# Reading the interface of a minibinder against Lsr2

The target is the Lsr2 protein of Actinomycetes.

Target sequence: MARKVITVLTDDLDGGKADRTVEFSLDGVAYTIDVSDENAGVLRKALDPYISAGRRIGRGAVESARAPRRTAGSGTSGMDREQNRAIREWAAKNGYKISERGRIPVEVAEAYKNR

Starting binder sequence: SSLAEEAADAEREAGGKPEEFLEKLLEILRRRAREAKSPEERRRIRRAIRIFEDFIETAKAKQ

Here is the predicted structure of the unmutated complex.
């Protein structure tokens, strides 16, 4: 019998099932968070004042997200550290050669995202 | 109660003041991190907290 593979997004706020990935940015710093539809509403309400103040200005120029550069993370932010660890562990299982230090190659990060 | 229910209460307590709502939401997340039953759950919640903290710091630096 063939094994069924189901990809499940985990809600970053409460650990439940996520329904979507929300992307937002401020001042050239991009964030992503996986959330359920309920928690997407919570996120939107919490960030709406900041998004409203900036959304109109950036509408035509919101192509700021070229491939994310790690320069925004001063090198030791906890989020980058945990995600980088997860990517490195996955890459090792899948035969990618990356160092324990330094930046993660874009091709590896893309493969992890598409896993 | 669910995070969405706690957030709704926090929004009501903030009285429509967005800065207070976000701060109250962070307090909810920090409490949940302290009460987390596993290291994995705690790390997940702390990641979410850090995202919000970075966002707030970036917004304040624009002022």
């Amino acid at each position: 019998m063939a094994r069924k593979v189901i990809t499940v997004l985990t809600d970053d706020l409460d650990g439940g099932k996520a329904d979507r990935t929300v992307e937002f940015s401020l001042d050239g710093v991009a964030y992503t968070i996986d959330v359920s539809d309920e928690n997407a509403g919570v996120l939107r309400k919490a960030l709406d004042p900041y998004i409203s103040a900036g959304r109109r200005i950036g509408r035509g120029a919101v192509e700021s997200a070229r491939a994310p550069r790690r320069t925004a993370g001063s090198g030791t932010s906890g989020m980058d550290r945990e995600q980088n660890r997860a990517i490195r562990e996955w890459a090792a299982k899948n035969g990618y050669k990356i160092s324990e230090r330094g930046r993660i190659p874009v091709e590896v990060a893309e493969a992890y995202k598409n896993r | 109660s669910s995070l969405a229910e706690e957030a709704a209460d926090a929004e009501r307590e903030a009285g429509g003041k967005p800065e207070e709502f976000l701060e109250k939401l962070l307090e909810i997340l920090r409490r949940r991190a302290r009460e987390a039953k596993s290291p994995e759950e705690r790390r997940r919640i702390r990641r979410a907290i850090r995202i919000f903290e970075d966002f707030i710091e970036t917004a304040k630096a624009k002022q």

Nothing here is measured: every structure and every outcome is a computed prediction.

## The binder's nonpolar face

How does a mutant binder with valine in place of Pro18, threonine in place of Arg50 and arginine in place of Phe55 compare with the starting design, our first reference?

Result: It is predicted to bind far more weakly, and the reference stays. In the starting binder, Phe55 on helix 3 lies among target Phe24, Leu26, Tyr31, Leu47 and Tyr50, Pro18 on helix 2 meets target Pro49, and Arg50 has no lasting partner. The mutant cannot be placed reliably on the target. Putting a charge into that oily patch is a likely cause, though the three effects cannot be separated.

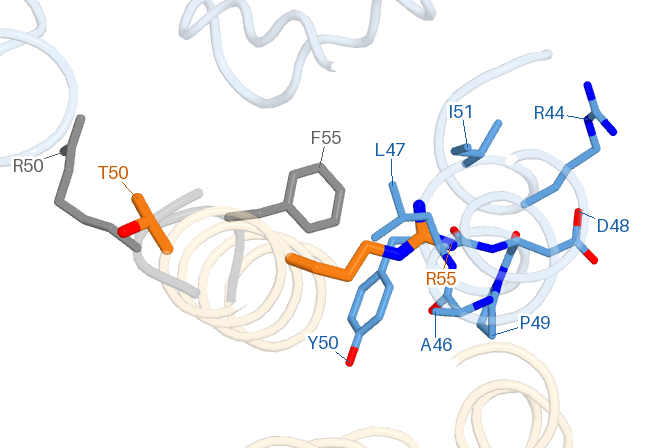
Arginine in place of Phe55 and threonine in place of Arg50 are laid onto the earlier pose near target Leu47 and Tyr50, with old side chains gray, new ones orange and target residues blue. Only one of the repeated predictions is pictured each time, with dashes for its possible hydrogen bonds; the text counts only contacts that most of the models share.

Is binding enhanced by phenylalanine in place of Leu3?

Result: Yes, predicted binding is enhanced, and this mutant becomes the reference. From helix 1, leucine reaches only target Leu13, whereas phenylalanine also reaches Asp14 and Asn39. The broader ring probably fills more of the space between the target's loop and helix. Binder helix 2 gains contacts too: Pro18 meets target Tyr50, the Glu19 backbone hydrogen-bonds to that tyrosine, and Leu22 meets target Ala46.

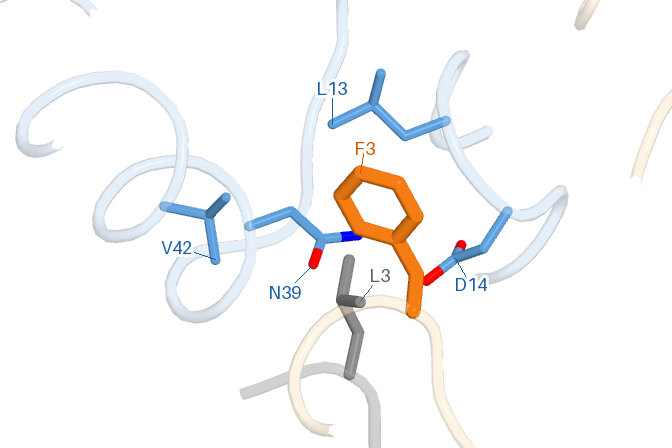
Phenylalanine in place of Leu3 is shown with target Leu13, Asp14, Asn39 and Val42.

Does valine in place of Glu19, together with isoleucine in place of Phe55, help or hurt?

Result: It helps in the prediction, and both substitutions are kept. Binder Val19 only grazes target Tyr50, without the earlier hydrogen bond. Binder Ile55 keeps target Phe24, Leu26 and Leu47 but gives up Tyr50, and binder Phe52 loses target Leu43. These losses do not explain the gain, although a smaller nonpolar side chain seems acceptable at position 55.

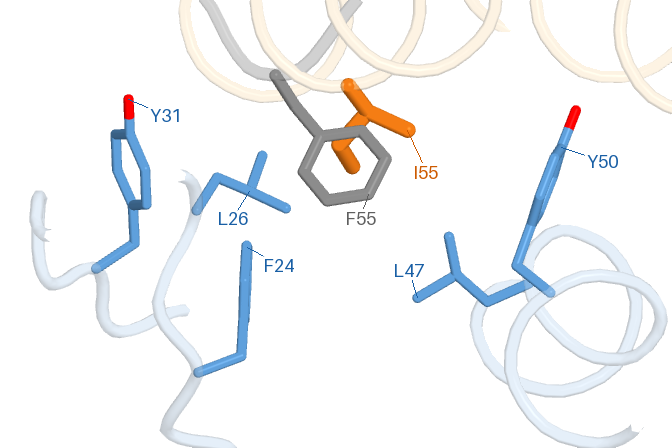
Isoleucine in place of Phe55 is shown with target Phe24, Leu26, Tyr31, Leu47 and Tyr50.

## Binder helix 3 and the target's loops

Is binding lower or higher with glutamate in place of Phe52 and lysine in place of Asp54?

Result: Predicted binding is far lower, so neither is kept. Binder Phe52 rests against target Leu13, while glutamate finds no stable contact. Binder Asp54 touches and hydrogen-bonds to target Tyr31; lysine turns to target Leu26 and Asp27, forming a salt bridge with the latter. That ion pair may be poor compensation for losing both the Tyr31 bond and a large hydrophobic ring.

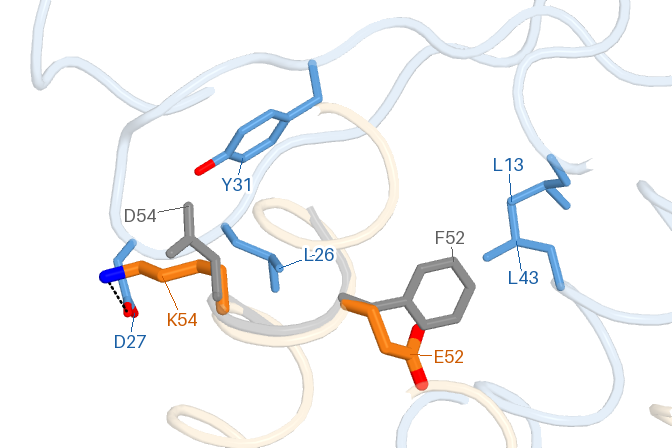
Glutamate in place of Phe52 and lysine in place of Asp54 appear with target Leu13, Leu26, Asp27 and Tyr31.

How would you classify tyrosine in place of Arg44 plus valine in place of Ala48: enhancing, neutral or detrimental?

Result: Detrimental to computed affinity, and the reference stands. Binder Arg44 lies along target Thr10 and Asp12, but tyrosine only brushes Asp12. Binder Val48 presses on Asp12, where alanine lightly touches it and Leu13. Removing a positive charge while adding nonpolar bulk plausibly suits this acidic loop poorly.

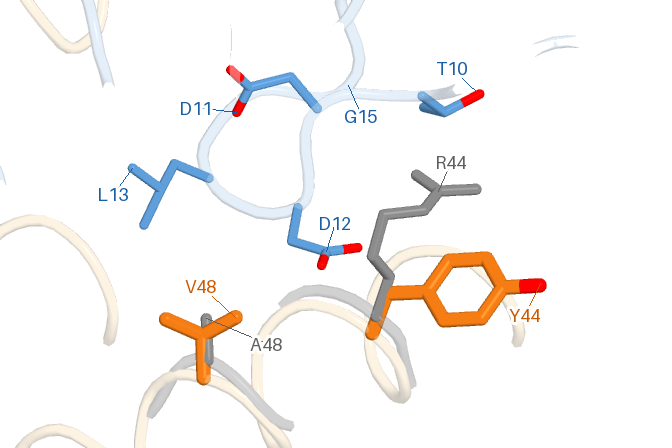
Tyrosine in place of Arg44 and valine in place of Ala48 appear with target Thr10, Asp12 and Leu13.

What happens to recognition of the target with alanine in place of Arg47 and leucine in place of Phe52?

Result: Modelled recognition suffers, and the pair is dropped. Alanine loses the arginine's salt bridge to target Asp12 and its hydrogen bond to the backbone of target Thr32. Leucine fails to hold the phenylalanine's contact with target Leu13. From this mutant alone, either loss could be responsible.

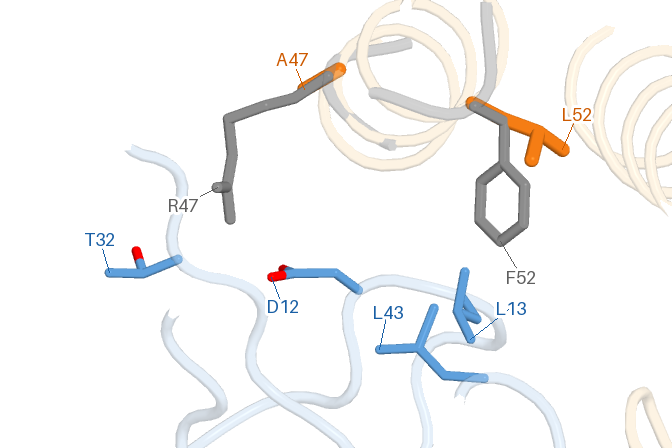
Alanine in place of Arg47 and leucine in place of Phe52 appear with target Asp12, Leu13 and Thr32.

## Along the target's helix

How does the mutant with histidine in place of Phe3 bind, compared with the reference?

Result: It is expected to bind far more weakly, so phenylalanine stays. Binder Phe3 contacts target Leu13, Asp14, Asn39 and Val42, and with histidine no dependable binding arrangement emerges. Histidine is also aromatic, but smaller and more polar. Since even leucine supports a defined complex, this site probably needs hydrophobic character more than it needs a ring.

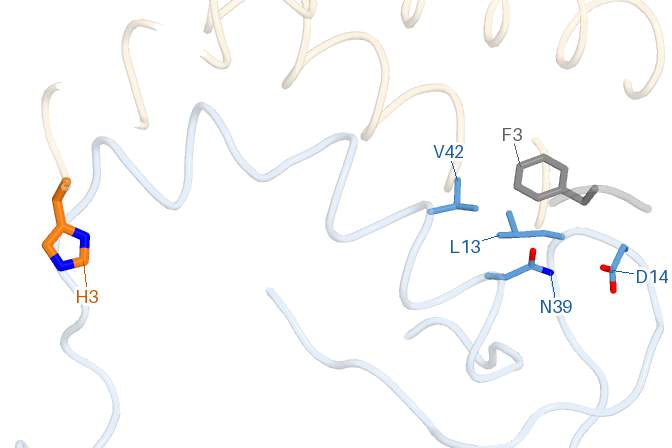
Histidine in place of Phe3 is laid onto the earlier pose beside target Leu13, Asp14, Asn39 and Val42.

Is binding enhanced by glutamate in place of Ala7 and serine in place of Phe52?

Result: No, predicted binding is greatly diminished, and neither is retained. Binder Ala7 sits against target Val42 and binder Phe52 against target Leu13, whereas the mutant's position is uncertain. Both substitutions make a nonpolar contact polar, and glutamate may also be too long for the space alanine occupies.

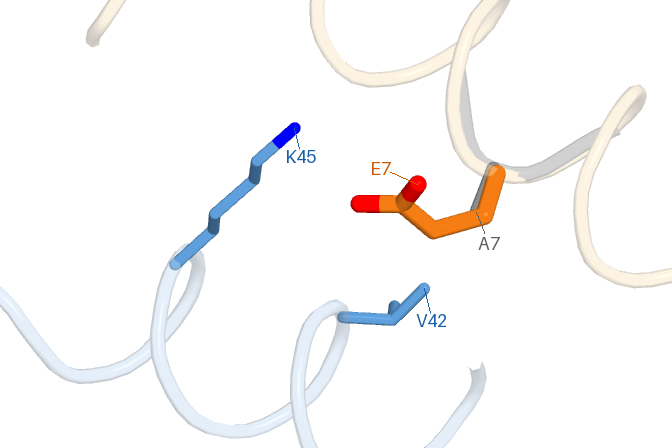
Glutamate in place of Ala7 is laid onto the earlier pose beside target Val42 and Lys45.

Does it help or hurt to put isoleucine in place of Pro18, alanine in place of Phe21 and arginine in place of Ile55?

Result: It hurts predicted binding badly, and the reference is unchanged. The binder docks differently. Its residue 18 moves from target Pro49 and Tyr50 to Lys45 and Ala46, the former partners of binder Phe21, while Ala21 merely skims target Leu13 and Val42. Binder Arg55 leaves target Phe24, Leu26 and Leu47 for Ala46, Pro49 and Tyr50, hydrogen-bonding to the Ala46 backbone. This again suggests that the oily patch disfavors charge, though arginine is never tested alone.

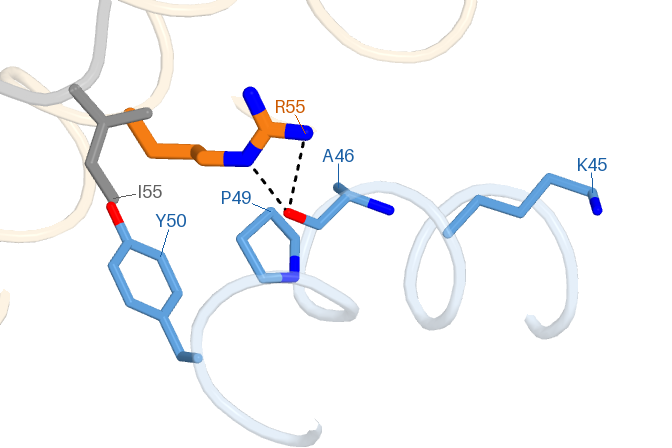
Arginine in place of Ile55 appears with target Lys45, Ala46, Pro49 and Tyr50, with the old binder laid onto the new pose.

## The far end of binder helix 3

Is binding lower or higher with tyrosine in place of Asp54?

Result: Lower, by prediction, so aspartate stays. Tyrosine touches target Leu26, Asp27 and Tyr31, and its hydrogen bond goes to Asp27 instead of Tyr31. Meanwhile binder Ile55 loses target Leu26. The large ring may gain its contacts at the expense of better ones.

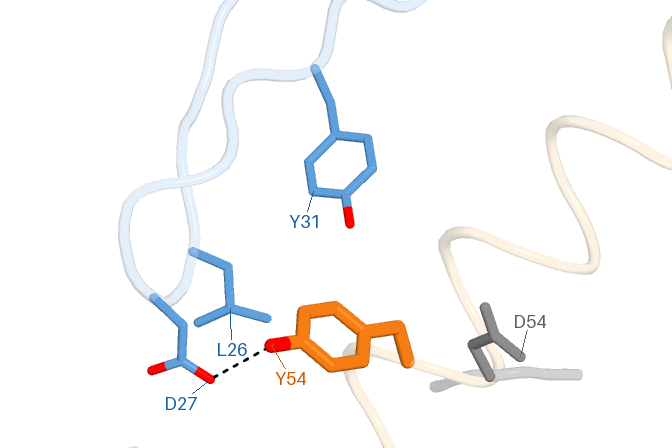
Tyrosine in place of Asp54 is shown with target Leu26, Asp27 and Tyr31.

Is lysine in place of Arg32, with histidine in place of Asp54, enhancing, neutral or detrimental?

Result: About neutral for computed affinity, and the reference remains. Binder residue 32, on helix 2, is marginal either way: arginine grazes target Leu13 and Asp14, lysine only Leu13. Binder His54 lies against target Leu26, Val29 and Tyr31 and hydrogen-bonds to both Asp27 and Tyr31. Preserving the Tyr31 interaction may be why histidine seems better tolerated than tyrosine.

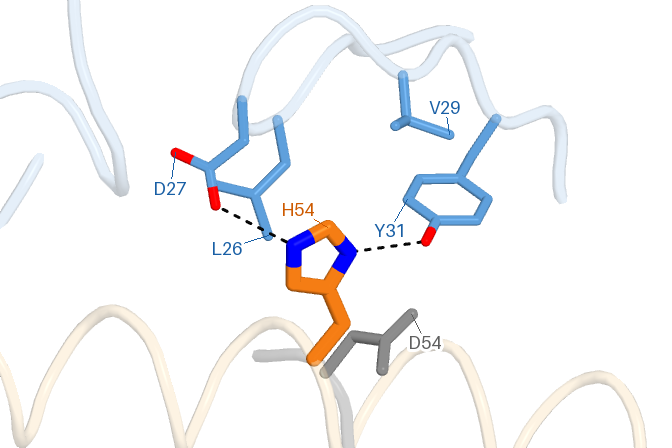
Histidine in place of Asp54 is shown with target Leu26, Asp27, Val29 and Tyr31.

How does methionine in place of Lys62 affect the binder's recognition of the target?

Result: Predicted recognition improves, and this mutant is the new reference. In this comparison neither side chain, close to the binder's C terminus, holds a consistent contact with the target, so the contacts leave the gain unexplained.

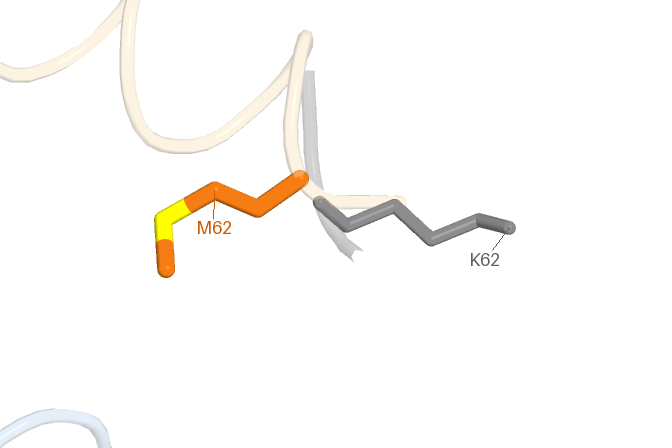
Methionine in place of Lys62 is shown with no target residue near enough to draw.

## Around target Asp12 and Leu13

How does a mutant with tryptophan in place of Phe3 and leucine in place of Ile51 compare with the reference?

Result: It is predicted to bind far more weakly and is set aside. Binder Trp3 keeps target Leu13 and Val42 but trades Asp14 for Asn39. Binder Leu51 keeps target Phe24 and Tyr31 and adds Ile33. Elsewhere, binder Leu22 gains target Ala46 and binder Arg44 loses target Thr10. Such modest shifts do not account for so large a drop, though a poorer fit at either site is possible.

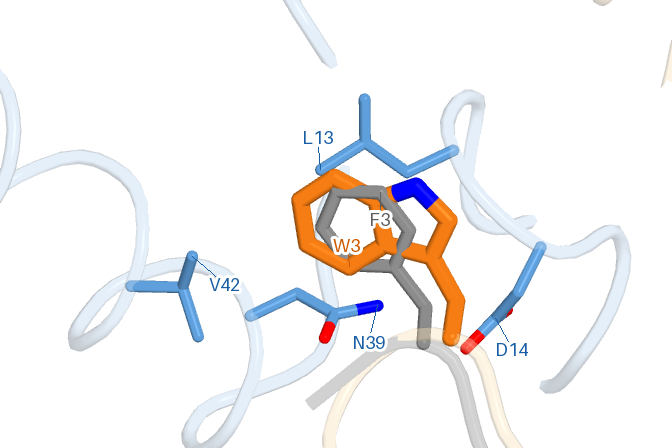
Tryptophan in place of Phe3 is shown with target Leu13, Asp14, Asn39 and Val42.

Is binding enhanced by valine in place of Glu41, alanine in place of Arg47 and serine in place of Ala48?

Result: Yes, modelled binding is enhanced, and all three enter the reference. Binder Val41 reaches target Gly15, where glutamate has no regular partner, and Ser48 turns alanine's light touch into a hydrogen bond with the backbone of target Asp12. The salt bridge from binder Arg47 to Asp12 disappears, but binder Arg44 forms one instead. Binder Ile45 also gains target Leu13, and Phe3 gains target Asn39. Helix 3 appears to fit the loop more closely, with the credit belonging to the set. Because Arg47 is dispensable here, suspicion for its earlier pairing shifts toward leucine in place of Phe52.

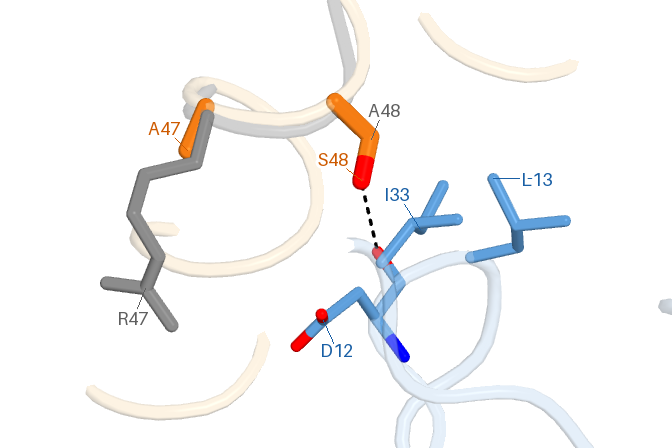
Serine in place of Ala48 and alanine in place of Arg47 appear with target Asp12, Leu13 and Ile33.

Does tyrosine in place of Ile45, with asparagine in place of Asp54, help or hurt?

Result: It hurts greatly in the prediction, and neither is kept. Binder residue 45 shifts from target Leu13 to Asp14, while Asn54 keeps the hydrogen bond to target Tyr31 but no longer rests against it. Binder Phe3 loses target Asn39, Val41 loses target Gly15, and Arg44 loses its salt bridge. The bulky tyrosine may pry the helix from the loop, although asparagine could contribute.

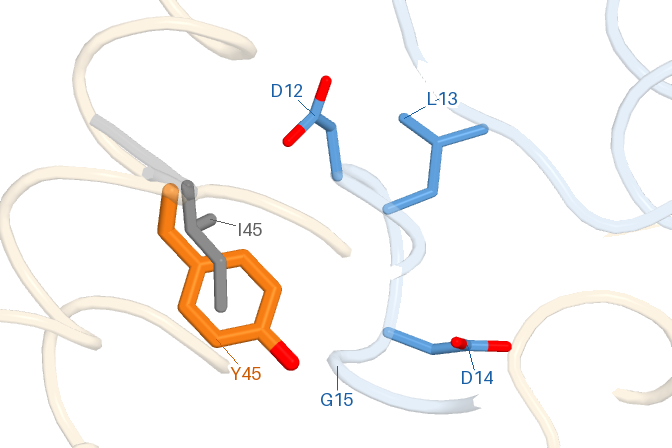
Tyrosine in place of Ile45 appears with target Asp12, Leu13, Asp14 and Gly15, with the old binder laid onto the new pose.

Is binding lower or higher with histidine in place of Ser48?

Result: Computed binding is much lower, so serine stays. Histidine still hydrogen-bonds to target Asp12, but it also presses against that residue and Ile33, and binder Asp54 loses its packing against target Tyr31. The space probably suits a small side chain, which also fits the decline of the mutant carrying valine here.

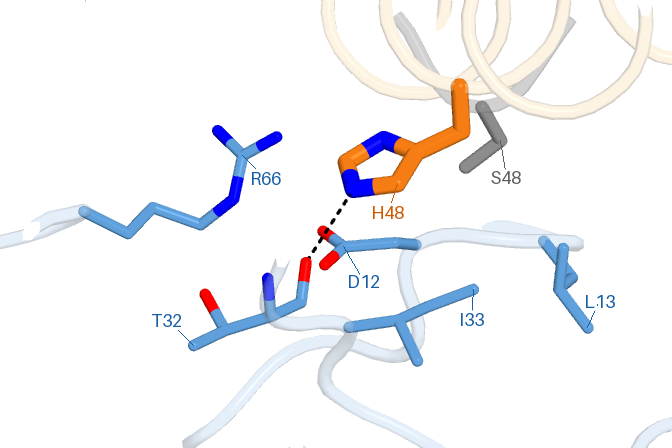
Histidine in place of Ser48 is shown with target Asp12, Leu13, Thr32 and Ile33.

## Binder helix 2 and the target's aromatic residues

Would you class asparagine in place of Pro18 plus phenylalanine in place of Ile51 as enhancing, neutral or detrimental?

Result: Strongly detrimental to predicted affinity, and the reference holds. Binder Asn18 keeps target Pro49 and Tyr50 and adds a hydrogen bond to the latter. Binder Phe51 adds target Leu47 to Phe24 and Tyr31, and binder Leu22 gains target Ala46. However, binder Asp54 no longer lies against target Tyr31, nor Ile55 against target Phe24. The ring may displace its neighbors, or the start of helix 2 may miss proline's rigidity.

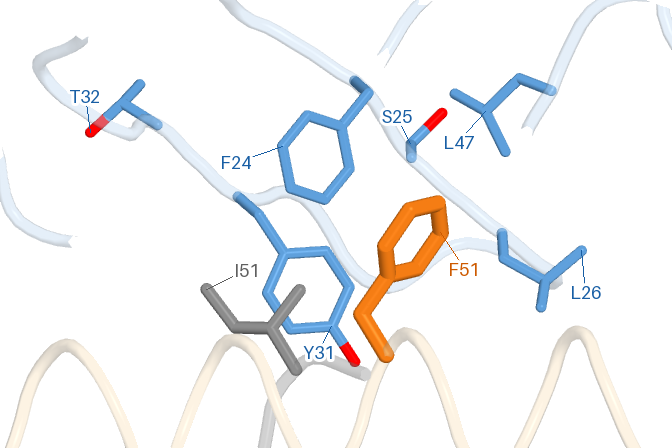
Phenylalanine in place of Ile51 is shown with target Phe24, Leu26, Tyr31 and Leu47.

What does leucine in place of Glu20 do to recognition of the target?

Result: Predicted recognition looks essentially the same, and glutamate is retained. Neither side chain engages the target steadily from this helix 2 position, which probably explains why removing the charge matters so little.

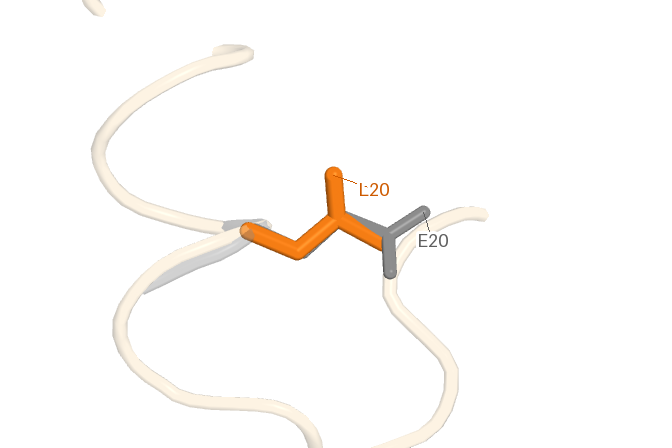
Leucine in place of Glu20 is shown with no target residue within drawing range.

## The whole interface

The highest-ranked design carries Phe3, Val19, Val41, Ala47, Ser48, Ile55 and Met62. It is predicted to bind far better than the starting design, and its interface is modelled with confidence.

Final binder sequence: SSFAEEAADAEREAGGKPVEFLEKLLEILRRRAREAKSPEVRRRIRASIRIFEDIIETAKAMQ

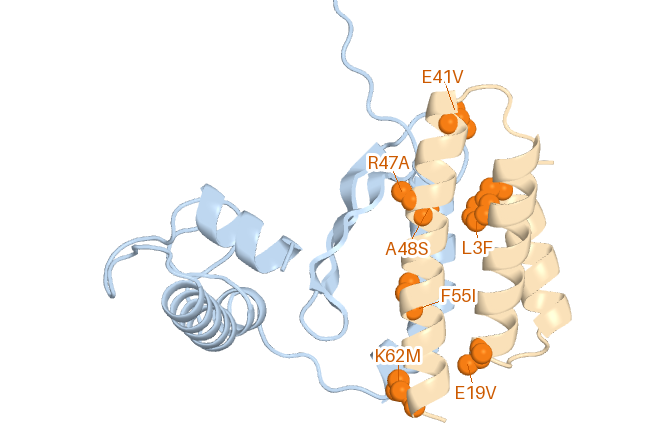
The final complex is shown with the target pale blue, the binder pale orange and the side chains that differ from the start as orange spheres.

Along the target's helix, the predictions favor a mostly nonpolar binder surface. Phenylalanine is the best residue tried at binder position 3, spanning target Leu13, Asp14, Asn39 and Val42. Binder Ala7 and Leu25 cover target Val42, Phe21 covers target Lys45 and Ala46, and Glu11 pairs with that lysine. Binder Pro18, Leu22 and Ala59 surround target Tyr50, joined in the final model by Met62.

At the target's acidic loop, they favor a close fit: a small hydrogen-bonding serine at binder position 48, arginine at 44 for target Asp12, and aliphatic side chains at 41 and 45. Against target Phe24, Tyr31 and Leu47, they favor isoleucines at binder positions 51 and 55, with a residue at 54 that both touches and hydrogen-bonds to Tyr31. Binder Phe52 seems worth keeping, since every mutant replacing it ranks lower, though none changes it alone.

The predictions argue against histidine at binder positions 3 and 48 and tyrosine at 54. Less directly, through combined substitutions, they discourage charge at 7, 52 and 55 and larger rings at 3, 45 and 51. Added contacts are a poor guide on this target when neighboring residues lose theirs.